Target, the transcriptional regulator MraZ from Chloroflexota: MYFFGTFEHSIDERGRLAIPARYRTAFVDGGVIRPGPEGGLELYTNAGFDSQFSTRLTEATGNDSPEARRLRRGFMSVAYPVELDKQGRILIDRPLRESAMLTGKILIIGCGDYLELWHPDRWAEELARIADLQVQTGQE

Starting nanobody, numbered sequentially along its chain: QVQLVETGGGLVQPGGSLRLSCTASGFTSDYNALTWYRQAPGKQRELVAVIATDSGYTNYTDSVRGRFTISRDNTKNMVYLQMNSLKPEDTAVYYCNVLLSGSWGQGTQVTVSS

All structures and binding changes are computed rather than measured, and reflect how a structure prediction model rates each variant's interface.

## Trial 1: Y57I

Y57I replaces the binder's Tyr57, a CDR2 residue that grazes target Ala124, with a smaller, branched side chain. It seems from the prediction that the variant binds about as strongly as the running best, here the starting design, which is kept. The model cannot place the variant reliably, but the tyrosine may have little contact to lose.

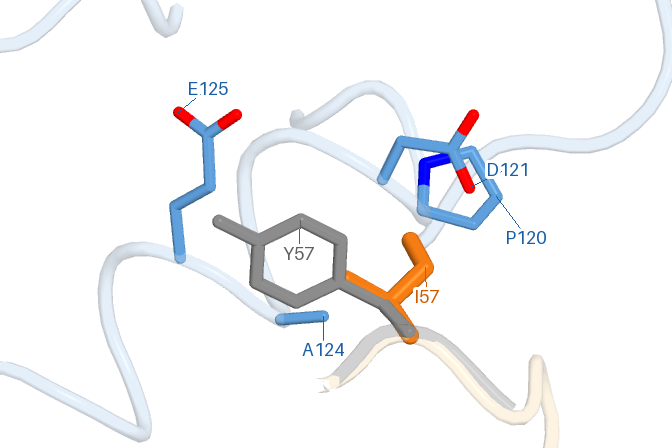
Y57I overlaid on the earlier pose, with the old side chain gray, the new one orange, and target Pro120, Asp121, Ala124 and Glu125 blue. Here and below, any dashes link polar atoms that lie close in one sampled model; the text follows the consensus of the predictions, so the two can differ.

## Trial 2: Y31S/L100F

In the binder, Tyr31 of CDR1 rests against target Thr6 and Glu8. Leu100 of CDR3 lies against target Ile130 and Gln134, with a backbone hydrogen bond to the latter. With the running best as the baseline, Y31S/L100F lowers predicted affinity and is dropped. The new contacts are uncertain; either losing one ring or accommodating the other could be responsible.

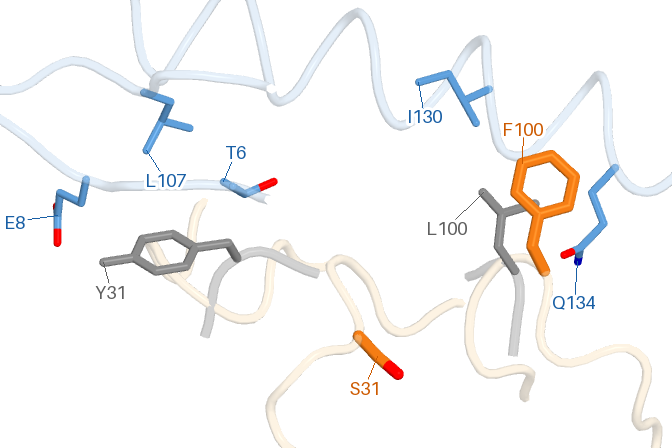
Y31S/L100F with target Thr6, Glu8, Leu107, Ile130 and Gln134.

## Trial 3: L99M

L99M changes the CDR3 leucine that sits against Leu127, Ile130 and Ala131 on a target helix. By the model's reckoning, the variant is a weaker binder than the running best, so Leu99 stays. No dependable pose emerges, but compact leucine plausibly fits this hydrophobic patch better than the longer, more flexible methionine.

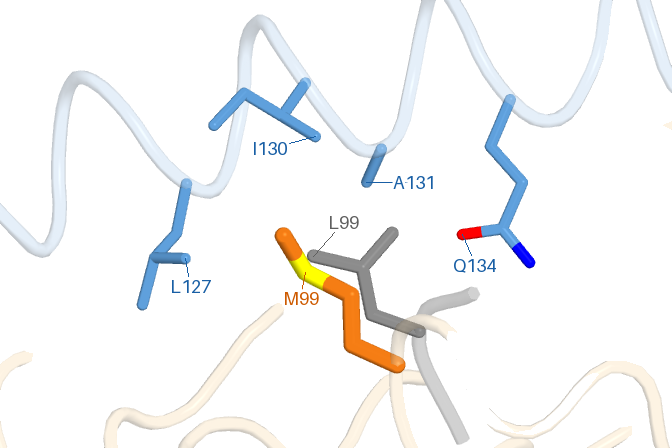
L99M with target Leu127, Ile130, Ala131 and Gln134.

## Trial 4: L99F/G102E

L99F/G102E puts a ring where the binder's Leu99 meets target Leu127, Ile130 and Ala131, and an acid at CDR3's Gly102, which has no consistent target contact. Predicted affinity after these mutations: reduced, leaving the running best in place. The binding geometry is unresolved. Phenylalanine may crowd the helix, or the loop may need glycine's flexibility.

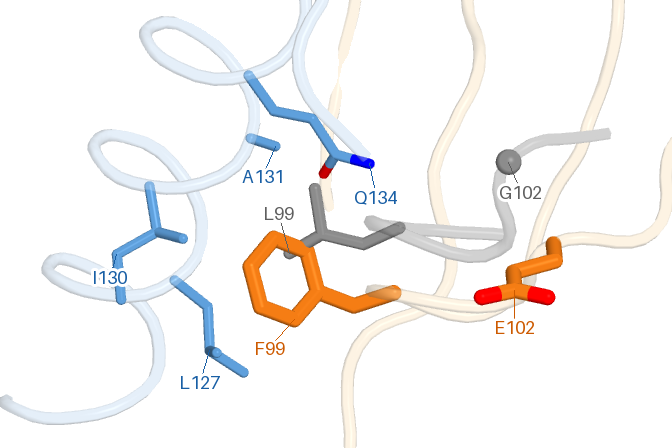
L99F/G102E with target Leu127, Ile130, Ala131 and Gln134.

## Trial 5: N97F/L99M

The binder's Asn97, in CDR3, hydrogen-bonds to target Gln134, while Leu99 covers the neighboring hydrophobic patch. With N97F/L99M installed, the binder is predicted to prove inferior to the running best, and the pair is discarded. There is no reliable pose to inspect. Phenylalanine's side chain cannot supply the hydrogen bond, but L99M is unfavorable alone, so the effect of N97F remains unknown.

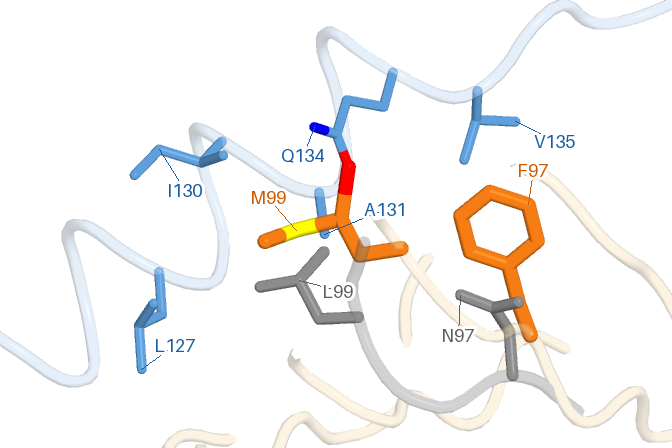
N97F/L99M with target Leu127, Ile130, Ala131, Gln134 and Val135.

## Trial 6: L100R/S101R

Two arginines enter CDR3, replacing Leu100, which contacts target Ile130 and Gln134, and Ser101, which only brushes Gln134. Given L100R/S101R, the variant is expected to fall short of the running best in binding, and is not kept. Its contacts cannot be assigned, though adjacent positive charges may be a poor match for the nonpolar surface of target Ile130.

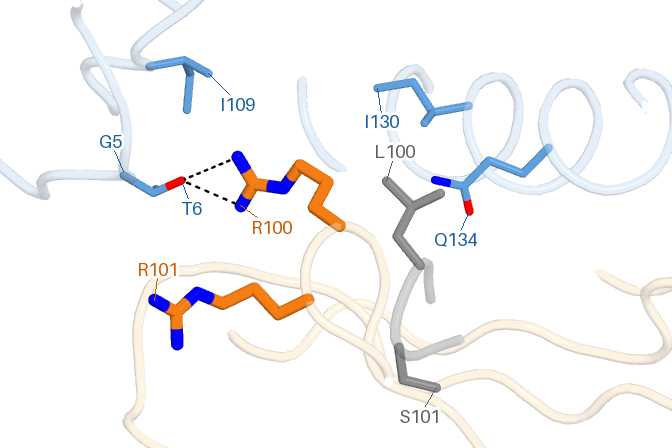
L100R/S101R with target Gly5, Thr6, Ile109, Ile130 and Gln134.

## Trial 7: L100K

L100K introduces a single positive charge where the binder's Leu100 lies against target Ile130 and Gln134. In the model, the variant seems to bind less strongly than the running best, so Leu100 stays. The pose is uncertain. Since lysine could in principle make the same backbone hydrogen bond, the loss suggests that leucine's hydrophobic side chain matters.

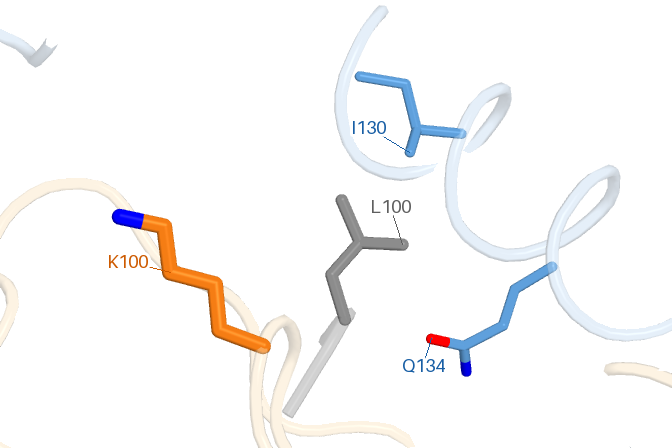
L100K overlaid on the earlier pose, with target Ile130 and Gln134.

## Trial 8: N32R/D54F

The binder's Asn32, in CDR1, has no lasting target contact, and Asp54, in CDR2, sits close to the like charge of target Glu8. Against the running best, N32R/D54F raises predicted affinity, and both mutations are carried forward.

Phe54 nestles among target Leu107, Pro120, Trp123, Ala124 and Leu127, while Arg32 just reaches Leu127. The binder's Leu100 stops packing against target Gln134. Trading charge repulsion for hydrophobic burial is a plausible explanation, although neither mutation is tested alone.

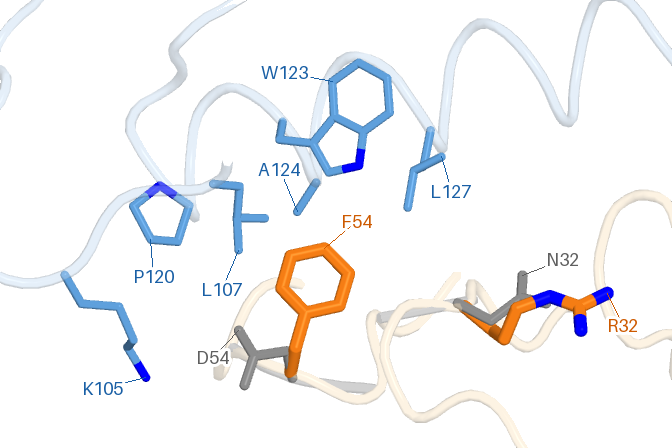
N32R/D54F with target Leu107, Pro120, Trp123, Ala124 and Leu127.

## Trial 9: F54K/L99I

F54K/L99I swaps the binder's Phe54, amid target Leu107, Trp123 and their neighbors, for lysine, and moves the branch point of Leu99, which meets target Leu127, Ile130 and Ala131. By the model's reckoning, this is a far weaker binder than the running best, which stands. The variant has no trustworthy pose, but probably disturbs two hydrophobic contacts, one through charge and one through shape.

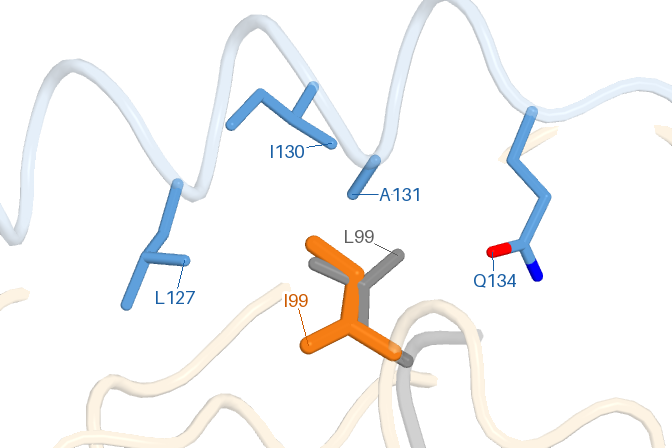
L99I with target Leu127, Ile130, Ala131 and Gln134.

## Trial 10: Y57L/L99V

Y57L/L99V shrinks two binder residues: Tyr57, now resting on target Ala124 and Glu125, and Leu99, on target Leu127, Ile130 and Ala131. Computed affinity after the pair: greatly reduced, so neither is kept. The new contacts are unknown. Valine may be too short to fill leucine's place, and losing the tyrosine could add to the cost.

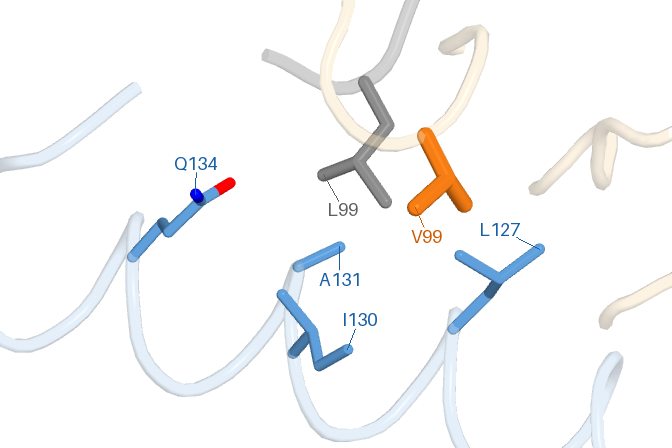
L99V with target Leu127, Ile130, Ala131 and Gln134.

## Trial 11: A52D

A52D adds a carboxylate in CDR2, where Ala52 makes only glancing contact with target Ala124. With A52D installed, the binder is predicted to prove superior, and it becomes the running best.

Asp52 lies against target Leu127, and the nanobody shifts on the target. Its Arg32 now hydrogen-bonds to target Thr6 and packs against Thr6 and Trp123, while its Tyr31 leaves target Thr6, Glu8 and Leu107. The binder's Phe54 moves onto the target's strands, and Tyr57 onto target Pro120 and Asp121. An acid beside a leucine hardly explains the gain, which more likely comes from the rearrangement.

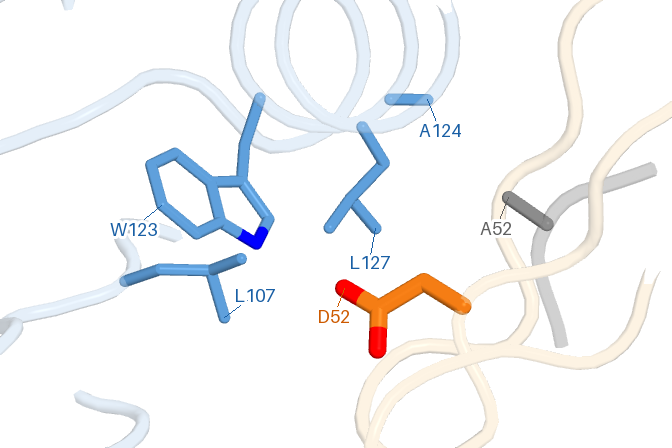
A52D with target Leu107, Trp123, Ala124 and Leu127.

## Trial 12: D52N/F54Q

Amides replace two CDR2 residues: Asp52, beside target Leu127, and Phe54, which covers target Thr6, Phe7, Glu8 and Leu107. Given D52N/F54Q, binding is expected to fall far short of the running best, and the pair is dropped. The model settles on no clear pose. The shifted arrangement may depend on the charge, the ring or both.

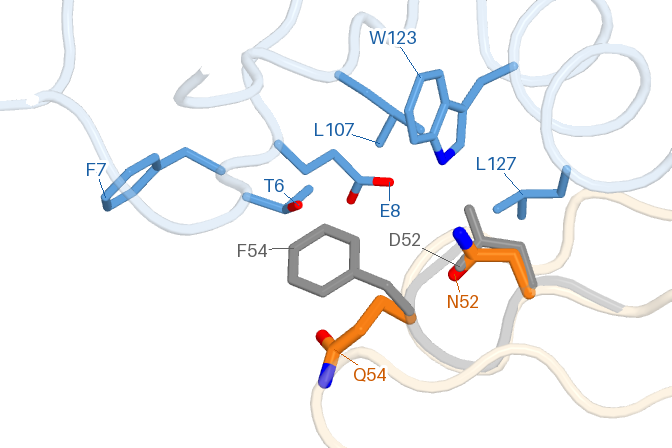
D52N/F54Q overlaid on the earlier pose, with target Thr6, Phe7, Glu8, Leu107, Trp123 and Leu127.

## Trial 13: S101K/G102A

S101K/G102A alters CDR3 at Ser101, which skims target Gln134, and Gly102, which has no regular partner. It seems that predicted binding is about as strong as for the running best, which is retained.

Lys101 makes a backbone hydrogen bond to target Gln134, and Ala102 grazes target Gln134 and Gly138. Meanwhile, the binder's Tyr37 and Asn97 lose their hydrogen bonds to Gln134, and its Trp104 comes off target Val135. The gains and losses may roughly cancel.

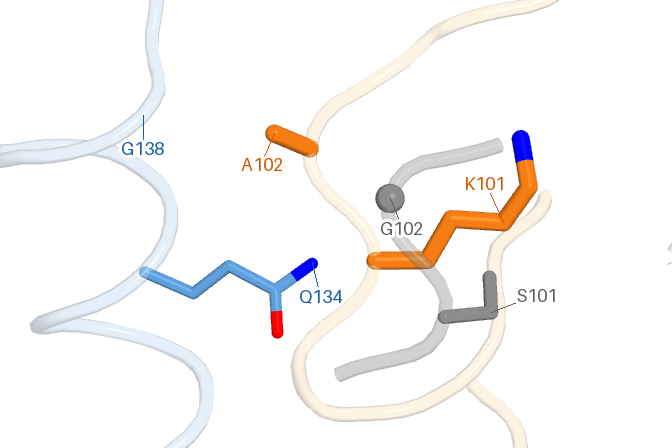
S101K/G102A with target Gln134 and Gly138.

## Trial 14: A33R/Y57I

The binder's Ala33, in CDR1, lightly touches target Leu127, and Tyr57 leans on target Pro120 and Asp121. Relative to the running best, A33R/Y57I sharply lowers modelled affinity and is discarded. The variant cannot be positioned with confidence. Arginine may not fit in alanine's space, and Y57I, though neutral in trial 1, could matter now that the tyrosine has different partners.

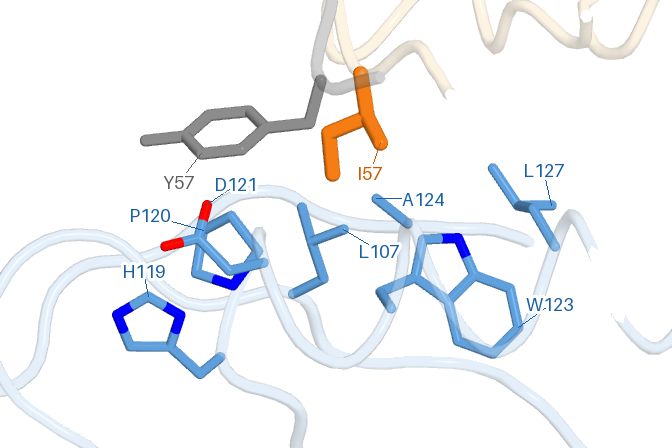
Y57I with target residues including Pro120, Asp121, Trp123 and Ala124.

## Trial 15: F54Q/L99D

F54Q/L99D makes two hydrophobic binder residues polar: Phe54, on target Thr6, Phe7, Glu8 and Leu107, and Leu99, now on target Ile130 and Ala131. The model reckons the variant a much weaker binder than the running best, which stays. Its pose is undetermined, but both patches probably lose nonpolar cover, and burying an unpaired aspartate is generally costly.

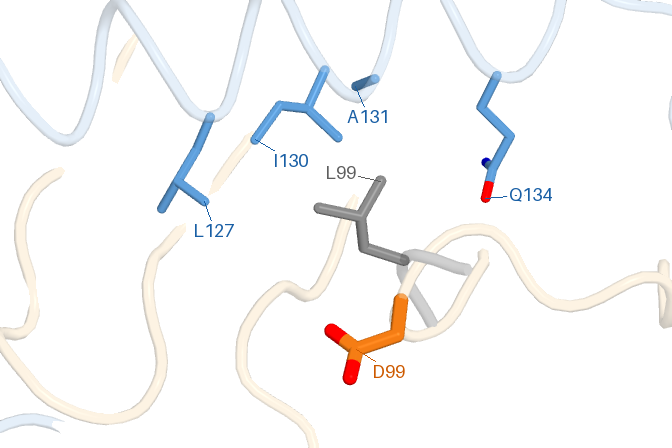
L99D overlaid on the earlier pose, with target Leu127, Ile130, Ala131 and Gln134.

## Trial 16: A33Y/S101T

A33Y/S101T enlarges the binder's Ala33 and Ser101, which make faint contact with target Leu127 and Gln134, respectively. Predicted affinity after the pair: much reduced, so the running best is unchanged. No firm pose shows why. Position 101 accepts lysine in trial 13, making crowding at position 33 the likelier cause, though it is not isolated.

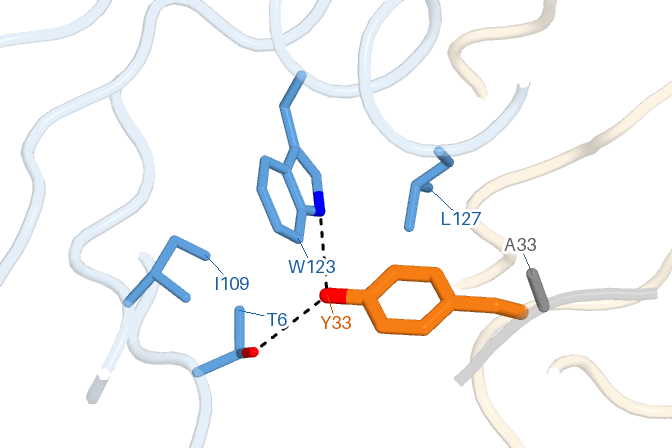
A33Y with target Thr6, Ile109, Trp123 and Leu127.

## Trial 17: T35I/S55N

The binder's Thr35, in CDR1, just reaches target Ala131, and Ser55, in CDR2, sits against target Leu107. With T35I/S55N installed, the binder is predicted to be superior to the running best, and both mutations are carried forward.

Ile35 packs against target Ala131, a contact that the binder's Leu47 gives up. Asn55 only brushes target Glu8, Leu107 and Pro120, while the binder's Asp52 gains a hydrogen bond to target Trp123. Better nonpolar packing and a small adjustment of CDR2 may both contribute.

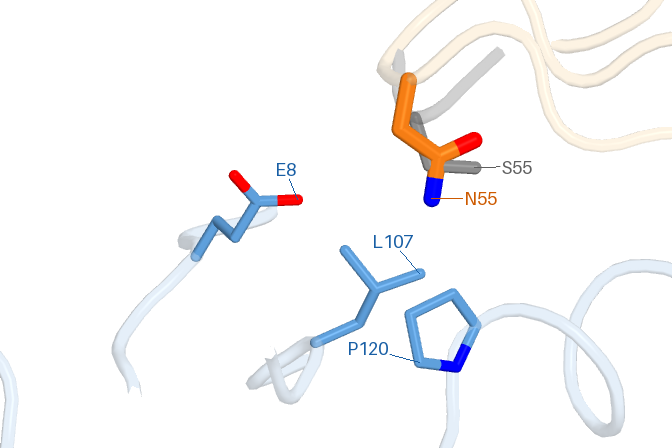
S55N with target Glu8, Leu107 and Pro120.

## Trial 18: Y57S/N97Y

The binder's Tyr57 rests on target Pro120 and Asp121, and its Asn97 hydrogen-bonds to target Gln134. Given Y57S/N97Y, the variant is expected to fall far short of the running best in binding, and is not kept.

Ser57 only skims target Pro120, Asp121 and Ala124. Tyr97 both hydrogen-bonds to and packs against Gln134, but two other hydrogen bonds disappear: binder Tyr37 to target Gln134, and binder Asp52 to target Trp123. Too little bulk at one end of the interface and too much at the other may unsettle the fit.

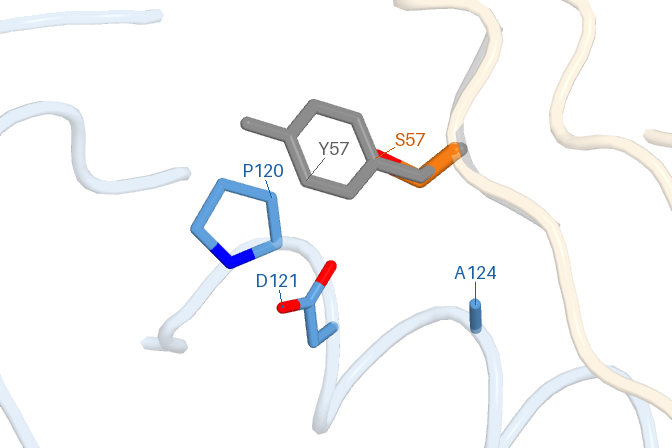
Y57S with target Pro120, Asp121 and Ala124.

## What the target wants

The overall best design is that of trial 17, carrying N32R/T35I/A52D/D54F/S55N. It is predicted to bind far better than the start, with moderate confidence in the modelled interface.

Final sequence: QVQLVETGGGLVQPGGSLRLSCTASGFTSDYRALIWYRQAPGKQRELVAVIDTFNGYTNYTDSVRGRFTISRDNTKNMVYLQMNSLKPEDTAVYYCNVLLSGSWGQGTQVTVSS

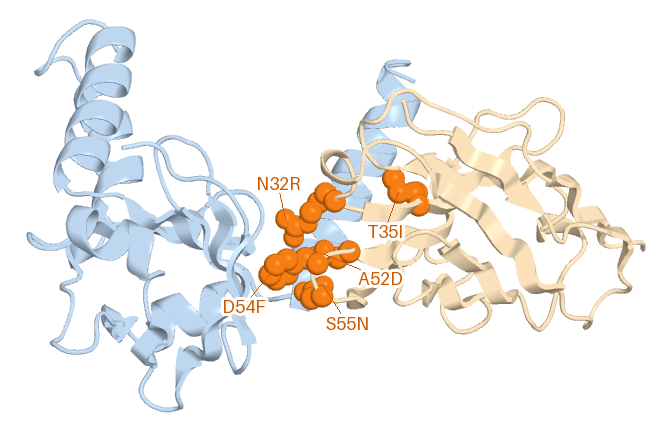
The whole final complex, with the target pale blue, the binder pale orange, and side chains that differ from the start as orange spheres.

The predictions favor a nonpolar surface along the target helix. The binder's Leu99 covers target Ile130 and Ala131, Ile35 meets Ala131, Leu47 and Val50 meet Ala128, and a small Ala33 fits against Leu127. Farther along, target Gln134 takes hydrogen bonds from the binder's Tyr37 and Asn97, plus a backbone hydrogen bond with Leu100. The framework rings of Tyr37 and Trp104 cover target Val135.

Across CDR1 and CDR2, the predictions favor aromatic packing combined with charged side chains that find hydrogen-bond partners. The binder's Phe54 lies over target Thr6, Phe7, Glu8 and Leu107, and its Tyr57 over target Pro120 and Asp121. Arg32 bonds to target Thr6, and Asp52 to target Trp123.

The predictions argue most consistently against replacing the binder's Leu99: every variant that does so fares worse, though only methionine is tested alone. Positive charge at position 100 is also disfavored. On the weaker evidence of paired mutations, they suggest avoiding bulk at positions 33 and 97, polar residues at 54, and smaller side chains at 57 once its tyrosine is packed against the target.